Student: The target is a bacterial site-specific DNA-methyltransferase (adenine-specific).

Target sequence: MDDEGTMAIILPHGVLFRGGAEARIREKLLKDGHIDTVIGLPAKLFFSTGIPVCILVLKKCRKSDDVLFINASEHFTKDKRQNRLDDRHIDKIVDTYQNRVEEARYSRRVELSEIEKNDFNLNISRYVSTAKPEKVINLAEVNQALAKTESDIKKFTDEHNAYLKELGVNLLKSP

Starting minibinder: NLSEYYAAYYKYASKVLEKLAEQNGVKVHMTPPVDEEDENFEELTYENFERAVEAFEEYIKSQ

Modelled complex:
Amino acid sequence: MDDEGTMAIILPHGVLFRGGAEARIREKLLKDGHIDTVIGLPAKLFFSTGIPVCILVLKKCRKSDDVLFINASEHFTKDKRQNRLDDRHIDKIVDTYQNRVEEARYSRRVELSEIEKNDFNLNISRYVSTAKPEKVINLAEVNQALAKTESDIKKFTDEHNAYLKELGVNLLKSP
Amino acid sequence: NLSEYYAAYYKYASKVLEKLAEQNGVKVHMTPPVDEEDENFEELTYENFERAVEAFEEYIKSQ
């Protein structure tokens, strides 16, 4: 029937988060349930000047209140002169959209209630970070390593002192 | 330069949009590119967004 109305729109990235009249447009589209997917393309696909763009996918009818965010900003081929999108990068975007796949640091399904708590902001990095996790320092492991080092120092001090006592010289301070 | 920016804009965006349209039955709306150094950049971007939403609203009325 007619519930398949879907439109994809290319826009500069700023429309996702600027205030004023643009914010009212986003709010209405969200509250009316029309925003299906937000896709962020890589910046710097040519010289260092140039704005990033996004693709906003709108649907007439949706059964779900979630919005799919696809952060493709890190998925390109670096080149000495200019970065580019290869077919594999484009296919990943399309496959992720089609299958509505969630993937760490790439895509996420975000409920409208979370977007409302963010003042209807659609800036993709708010919902999908591309940052790789930093190594977590495990305090228990560090403390165990410290305790072992202290034990080894005491052990070697005692062993050395046994030797010094045999030689009749001053002993090292015990740890 | 501006013409290299416009060429990249149309090249990559249109490839994604073409595949969306082909594989998923998605209607495409291409906004005109806007020079980020234009003093009217934000106003032109807003006008393009408003027109795109109007096109969507007309499109879903016809469905």

Tutor: Every structure here is computed, and each verdict on binding is a prediction, not a measurement.

Student: The first trial gives the binder phenylalanine in place of Glu4, asparagine in place of Tyr5, aspartate in place of Ala8 and tyrosine in place of Phe49. What happens?

Tutor: Predicted affinity falls. The binder's first helix loosens from the target's Phe46 and Phe47. In its third helix, Tyr49 keeps the target's Leu11, Val15, Glu22 and Ile25 but loses Arg26, Leu29 and Leu56. A hydroxyl may suit that largely oily pocket poorly. The starting design remains the reference.

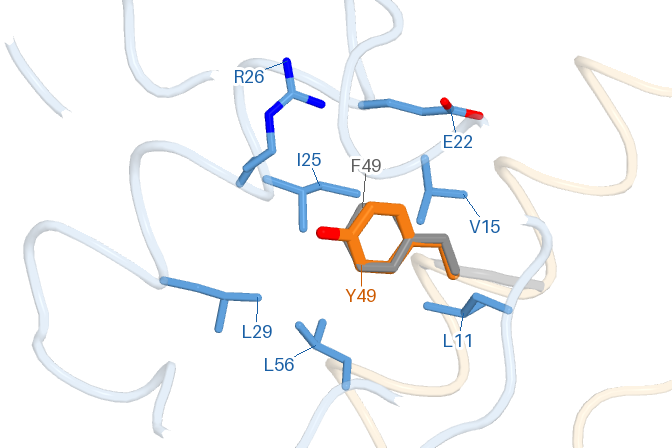
Tyrosine in place of Phe49 near the target's Val15, Ile25 and Leu29, with the old side chain gray, the new one orange and target residues blue. Here and below, any dashes link polar atoms that lie close in one sampled model; the text goes by what most predictions agree on, which may be fewer bonds.

Student: What about valine in place of Ala8, histidine in place of Tyr9, serine in place of Lys15 and phenylalanine in place of Lys19?

Tutor: That is predicted to impair binding. His9 gives up the target's Ile10 and Val53, Val8 leaves its Phe46, and Ser15 hardly reaches its Ile90. Phe19 trades a salt bridge with the target's Asp91 for nonpolar contact with Ile90 and Val94, apparently too little compensation.

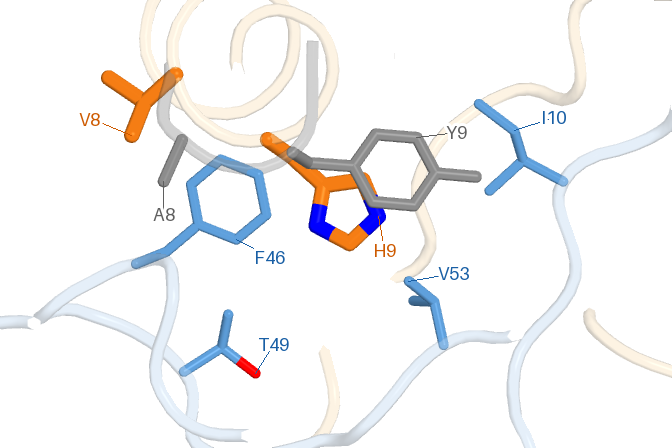
Histidine in place of Tyr9 and valine in place of Ala8, with the target's Ile10, Phe46 and Val53.

Student: And phenylalanine in place of Tyr9, asparagine in place of both Glu42 and Phe49, and tyrosine in place of Phe56?

Tutor: Predicted affinity falls again. Tyr56 adds hydrogen bonds to the target's His34 and Lys59 backbone, but Asn42 loses its Arg18, and Phe9 shifts toward its Phe46. Asn49 keeps only a hydrogen bond to the target's Glu22, leaving the pocket unfilled, which is plausibly costly.

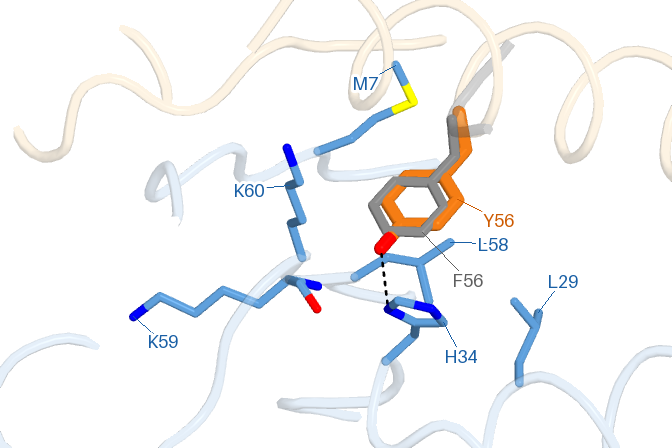
Tyrosine in place of Phe56, near the target's Met7, His34 and Lys59.

Student: Suppose we have serine in place of Ala8, with asparagine in place of both Phe49 and Gln63?

Tutor: Predicted affinity falls sharply. Ser8 loses the target's Phe46, while Asn63 gains a backbone hydrogen bond with its Lys60. Asn49 reaches only the target's Val15 and Glu22; a small polar group probably cannot replace the buried ring.

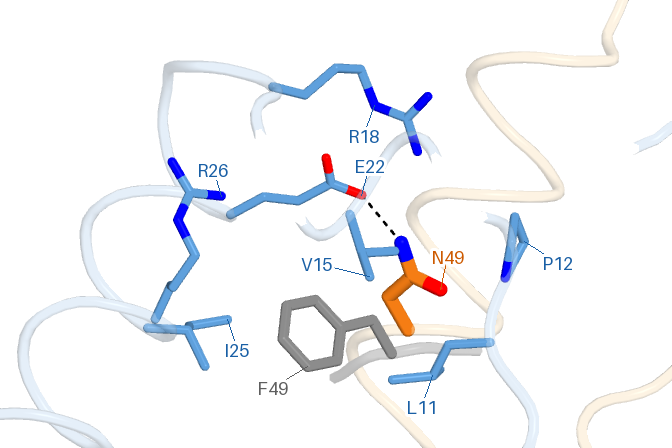
Asparagine in place of Phe49, among the target's Val15, Glu22 and Ile25.

Student: How about alanine in place of Ser14, tyrosine in place of His29 and leucine in place of Tyr46?

Tutor: This trial is predicted to improve binding and becomes the reference. The contacts don't clearly say why. Position 14 stays off the target, though alanine generally favors helices. Tyr29, on the binder's strand, keeps histidine's backbone pairing with the target's Ala8 and Ile10. Leu46 still meets the target's Ala21 and Glu22 but loses Ile25 and a hydrogen bond. Elsewhere, the binder's Thr31 extends the strand pairing and its Tyr10 finds the target's Phe46.

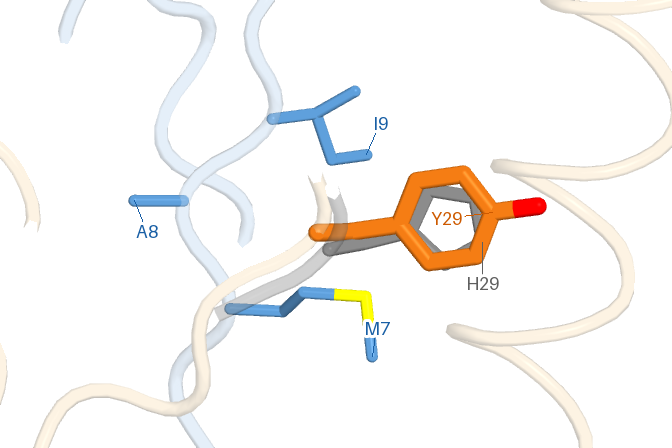
Tyrosine in place of His29, beside the target's Met7, Ala8 and Ile9.

Student: Next, arginine in place of Tyr10, valine in place of both Tyr12 and Leu46, and leucine in place of Glu36?

Tutor: Predicted affinity falls a long way. Arg10 abandons the target's Ile10 and Phe46, a nonpolar patch likely better suited to a ring than a charge. Val12 moves from the target's Arg84 and Leu85 to Leu45 and Phe46, Val46 loses its Ala21, and Leu36 stays on its Ile51.

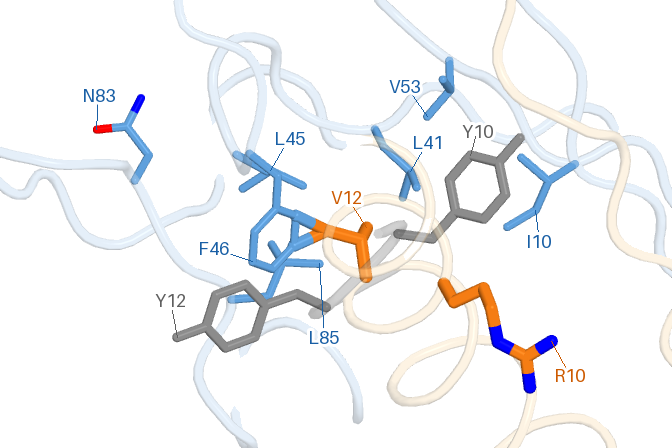
Valine in place of Tyr12 and arginine in place of Tyr10, near the target's Ile10, Phe46 and Leu85.

Student: What of asparagine in place of Lys11, leucine in place of Glu36 and arginine in place of Glu42?

Tutor: Together they are predicted to impair binding. Asn11 drops a hydrogen bond to the target's Gln82, and Leu36 slides from its Ile51 to Pro52. Arg42 puts a positive charge beside the target's Arg18, where repulsion seems likely.

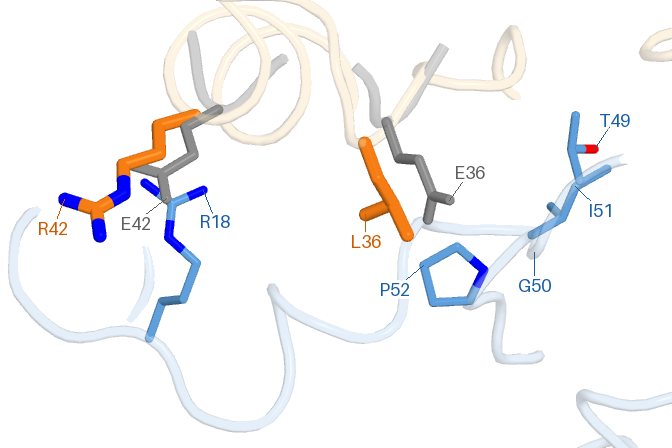
Leucine in place of Glu36 and arginine in place of Glu42, with the target's Arg18, Ile51 and Pro52.

Student: And aspartate in place of Tyr12, lysine in place of Asn24, glutamate in place of Lys27 and proline in place of Val28?

Tutor: Predicted affinity rises, making this the new reference. Asp12, in the second helix, hydrogen-bonds to the backbone of the target's Leu85, whereas tyrosine simply lay against it and Arg84. Glu27 preserves the strand pairing, Pro28 grazes the target's Ala8 as valine did, and Lys24 leaves its Tyr97 and Gln98. The new bond may help, but no swap is isolated.

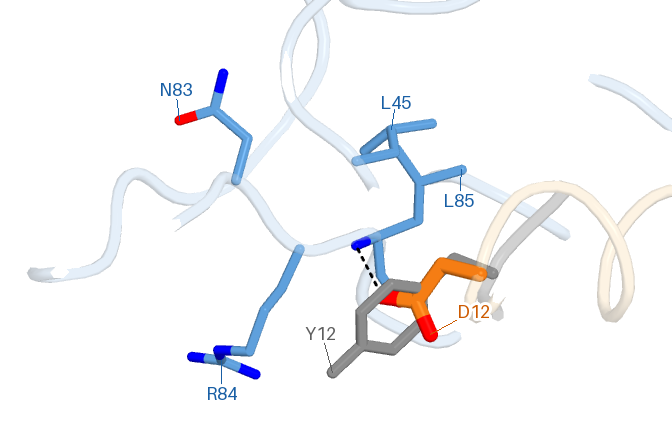
Aspartate in place of Tyr12, by the target's Arg84 and Leu85.

Student: What follows from arginine in place of Tyr9, glutamate in place of Tyr10, alanine in place of Thr31 and glycine in place of Asp35?

Tutor: Predicted affinity falls. Arg9 and Glu10 still touch the target's Phe46, but position 10 loses its Ile10. Ala31 keeps the backbone pairing yet lacks threonine's extra hydrogen bond to the target's Ile10 and contact with Leu11, suggesting that side chain matters. Gly35 only skims the target.

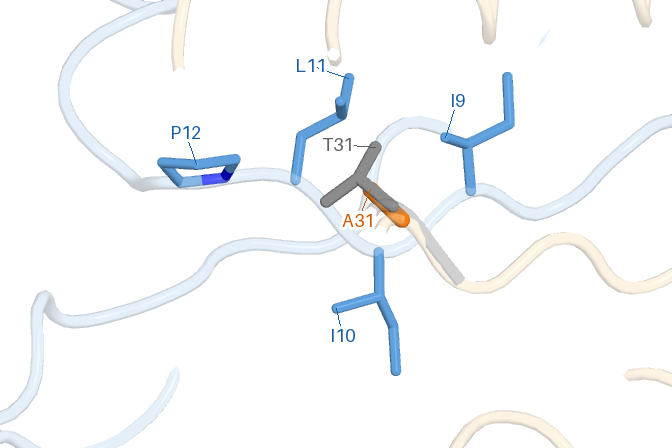
Alanine in place of Thr31, beside the target's Ile10 and Leu11.

Student: Then proline in place of Glu4, histidine in place of Tyr29 and tyrosine in place of Phe56?

Tutor: Predicted affinity is essentially unchanged, so the reference stays. Position 4 is off the target either way, and His29 matches tyrosine's contacts. Tyr56 adds hydrogen bonds to the target's His34 and the backbone of Lys59 and Lys60, without net benefit. Either ring seems tolerated at each site.

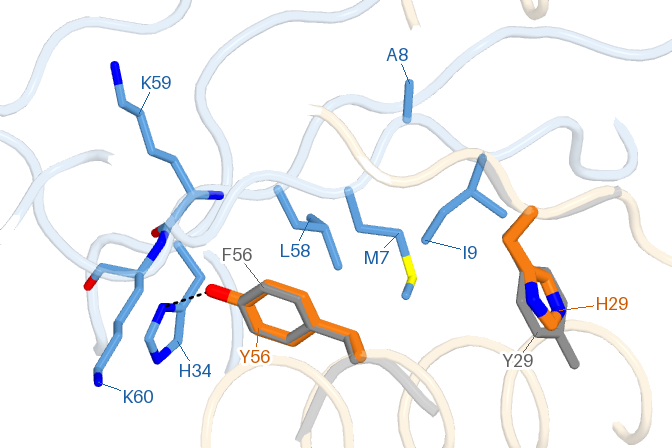
Tyrosine in place of Phe56 and histidine in place of Tyr29, with the target's Met7, Ile9 and His34.

Student: How do glutamate in place of Lys15, aspartate in place of Glu42, tyrosine in place of Phe49 and methionine in place of Phe56 fare?

Tutor: They are predicted to impair binding severely, although Asp42 forms a salt bridge with the target's Arg18. Glu15 brings negative charge near the target's Asp87, Tyr49 again loses its Arg26 and Leu29, and Met56 loses its His34 and Lys59. Any of these could contribute.

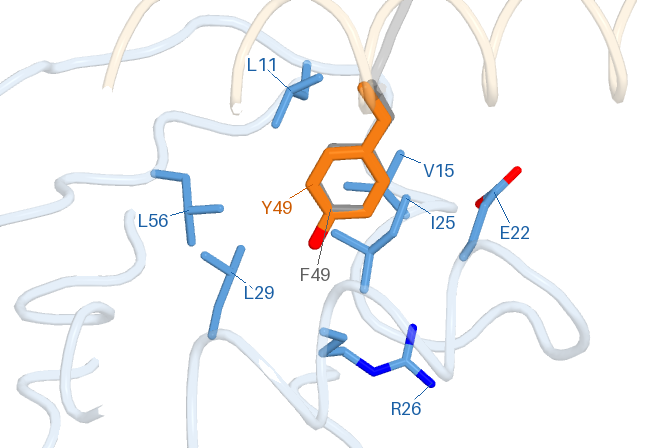
Tyrosine in place of Phe49, amid the target's Ile25, Arg26 and Leu29.

Student: What about leucine in place of both Val16 and Phe41, tyrosine in place of Lys19 and methionine in place of Gln23?

Tutor: Predicted affinity holds about level. Leu16 keeps the target's Ile55, Ile90 and Ile93, and Leu41 keeps its Ile51, so similar nonpolar groups seem acceptable. Tyr19 loses the target's Val94, which Met23 picks up along with Tyr97.

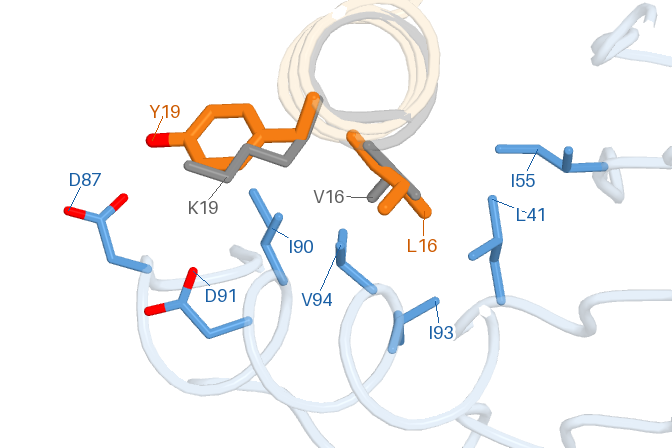
Leucine in place of Val16 and tyrosine in place of Lys19, near the target's Ile55, Ile90 and Val94.

Student: And tyrosine in place of Asp12, lysine in place of Glu27 and glutamine in place of Met30?

Tutor: Here predicted affinity falls. Tyr12 covers more of the target, including Leu45 and Phe46, but forfeits the hydrogen bond to Leu85, and the binder's Tyr10 and Lys11 come off that phenylalanine. Lys27 keeps the strand pairing, and Gln30 meets the target's Ile10. This supports the earlier swaps at 12 and 27 without separating them.

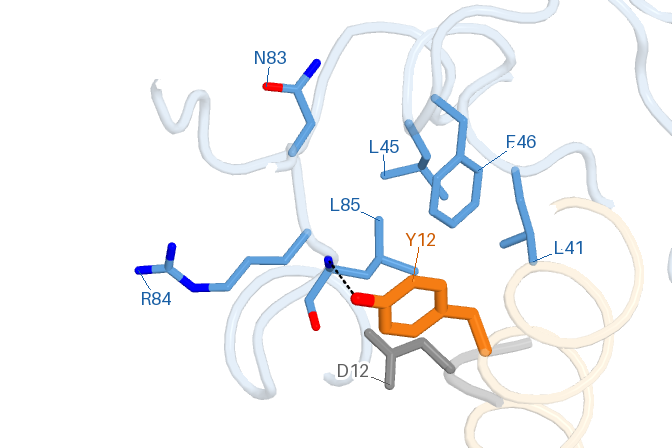
Tyrosine in place of Asp12, with the target's Leu45, Phe46 and Leu85.

Student: Suppose histidine in place of Tyr10, glutamate in place of Asp12, alanine in place of Pro28 and glycine in place of Glu42?

Tutor: That is predicted to impair binding. Glu12 retains the bond to the target's Leu85, so that bond alone is no guarantee, and Ala28 changes little. Likelier costs are His10 leaving the target's Ile10 and Phe46 for Val53, and Gly42 losing its Arg18.

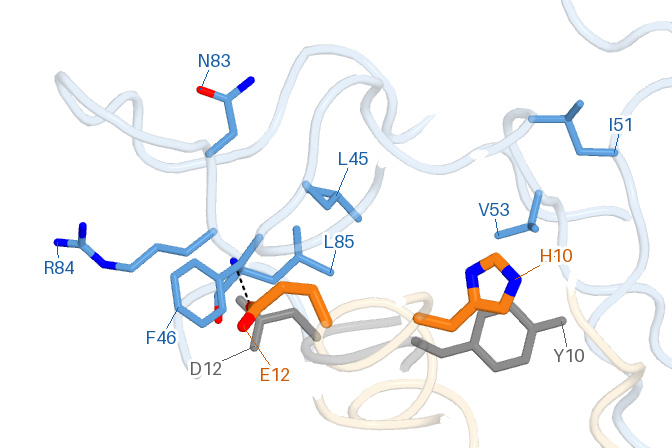
Glutamate in place of Asp12 and histidine in place of Tyr10, near the target's Phe46, Val53 and Leu85.

Student: Next, glutamate in place of Tyr5, valine in place of Tyr9, aspartate in place of Glu36 and glycine in place of Ala52?

Tutor: Predicted affinity scarcely moves. Asp36 adds hydrogen bonds to the target's Thr49 and the backbone of Gly50 and Ile51. Val9 and Gly52 loosen from the target's Phe46 and Ile9 respectively, and position 5 stays clear. Gains and losses may cancel, or all be minor.

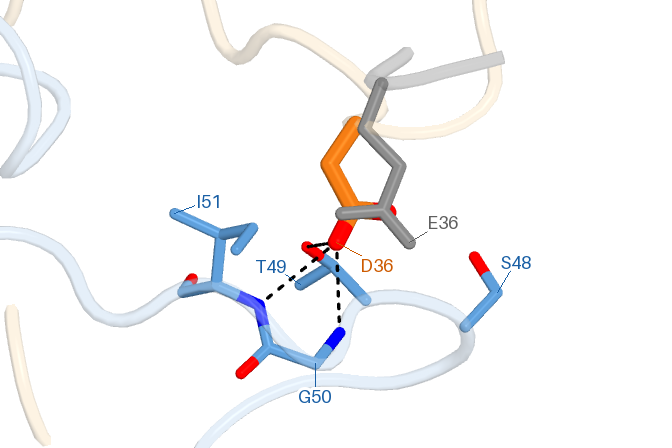
Aspartate in place of Glu36, by the target's Thr49, Gly50 and Ile51.

Student: What about tyrosine in place of Leu17, histidine in place of Glu27, and leucine in place of both Glu36 and Thr45?

Tutor: Predicted affinity falls steeply. His27 keeps the strand pairing and Leu45 stays on the target's Pro12, but Leu36 loses its Thr49. Tyr17 loses leucine's snug contact with the target's Ala8 and Ile10, perhaps because it is too bulky.

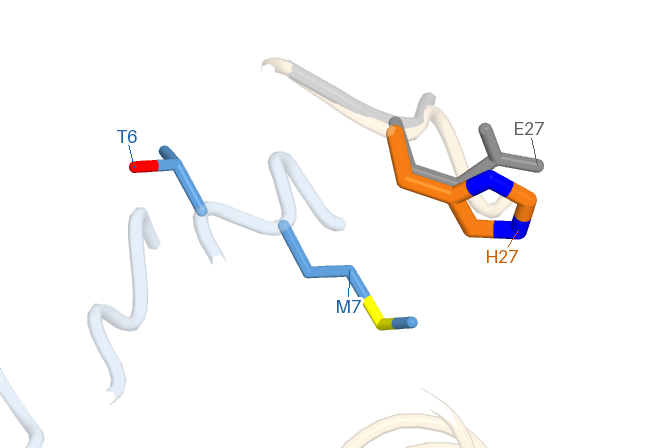
Histidine in place of Glu27, beside the target's Thr6 and Met7.

Student: And valine in place of Tyr9, glycine in place of Ala52 and lysine in place of Glu54?

Tutor: Predicted affinity stays much the same. Val9 and Gly52 again only brush the target's Phe46 and Ile9, and position 54 makes no lasting contact. With no Asp36 to compensate, the contacts given up look dispensable.

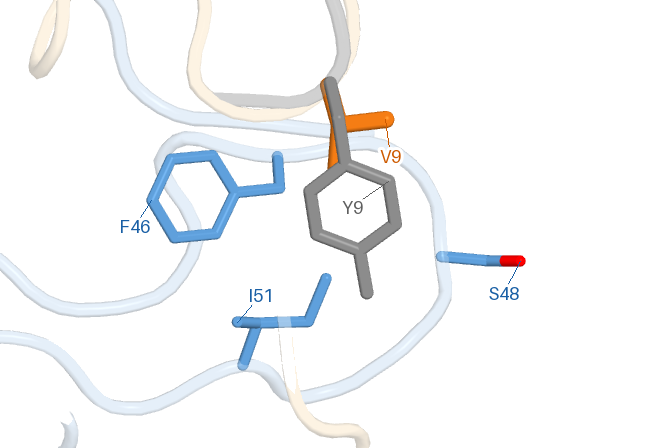
Valine in place of Tyr9, near the target's Phe46 and Ile51.

Student: How about leucine in place of Asp12, lysine in place of Ala52 and histidine in place of Tyr59?

Tutor: This is predicted to impair binding greatly, and no reliable bound arrangement emerges, so the new contacts are unknown. Leucine cannot make aspartate's side-chain bond to the target's Leu85, lysine may crowd its Ile9, and histidine may cover its Gly5 to Met7 less well than tyrosine. These are only inferences.

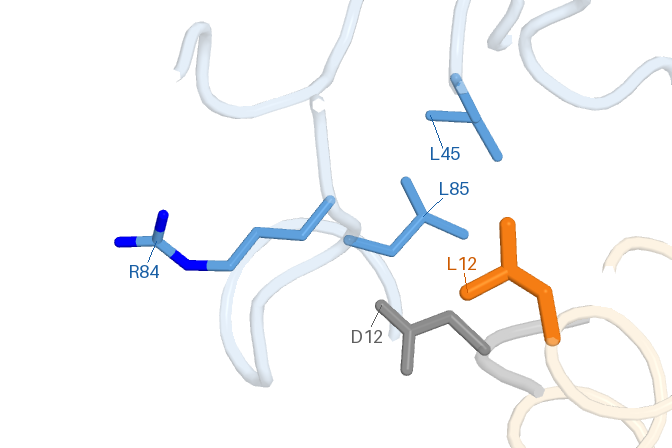
Leucine in place of Asp12, with the target's Leu45, Arg84 and Leu85.

Student: Which design comes out best overall?

Tutor: The one from the eighth trial, carrying Asp12, Ala14, Lys24, Glu27, Pro28, Tyr29 and Leu46. Its predicted affinity is far above the start's, and its interface is confidently modelled.

Final sequence: NLSEYYAAYYKDAAKVLEKLAEQKGVEPYMTPPVDEEDENFEELTLENFERAVEAFEEYIKSQ

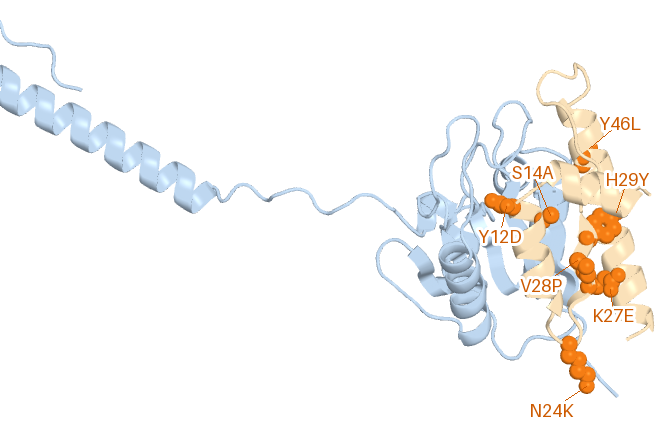
The final complex, with the target pale blue, the binder pale orange and side chains that differ from the start as orange spheres.

Student: So what does this target want from a binder?

Tutor: The predictions favor a strand, binder residues 25 to 31, paired with the target's Thr6, Ala8 and Ile10 and ending in threonine. Beside it, they favor phenylalanine at 49 in the pocket around the target's Val15, Ile25 and Leu29, and aromatic rings at 56 and 59 over its Met7. On the other side, they favor tyrosine at 10 against the target's Ile10 and Phe46, aspartate at 12 by its Leu85, and aliphatic groups at 16, 17 and 20 across its Ile10, Ile55 and Val94. Acidic residues suit 36, near the target's Thr49, and glutamate suits 42, near its Arg18.

They disfavor polar groups at 49, bulk at 17 or 52, leucine at 36, and like charges facing the target's Arg18 or Asp87. Since swaps always came in groups, each preference remains an inference.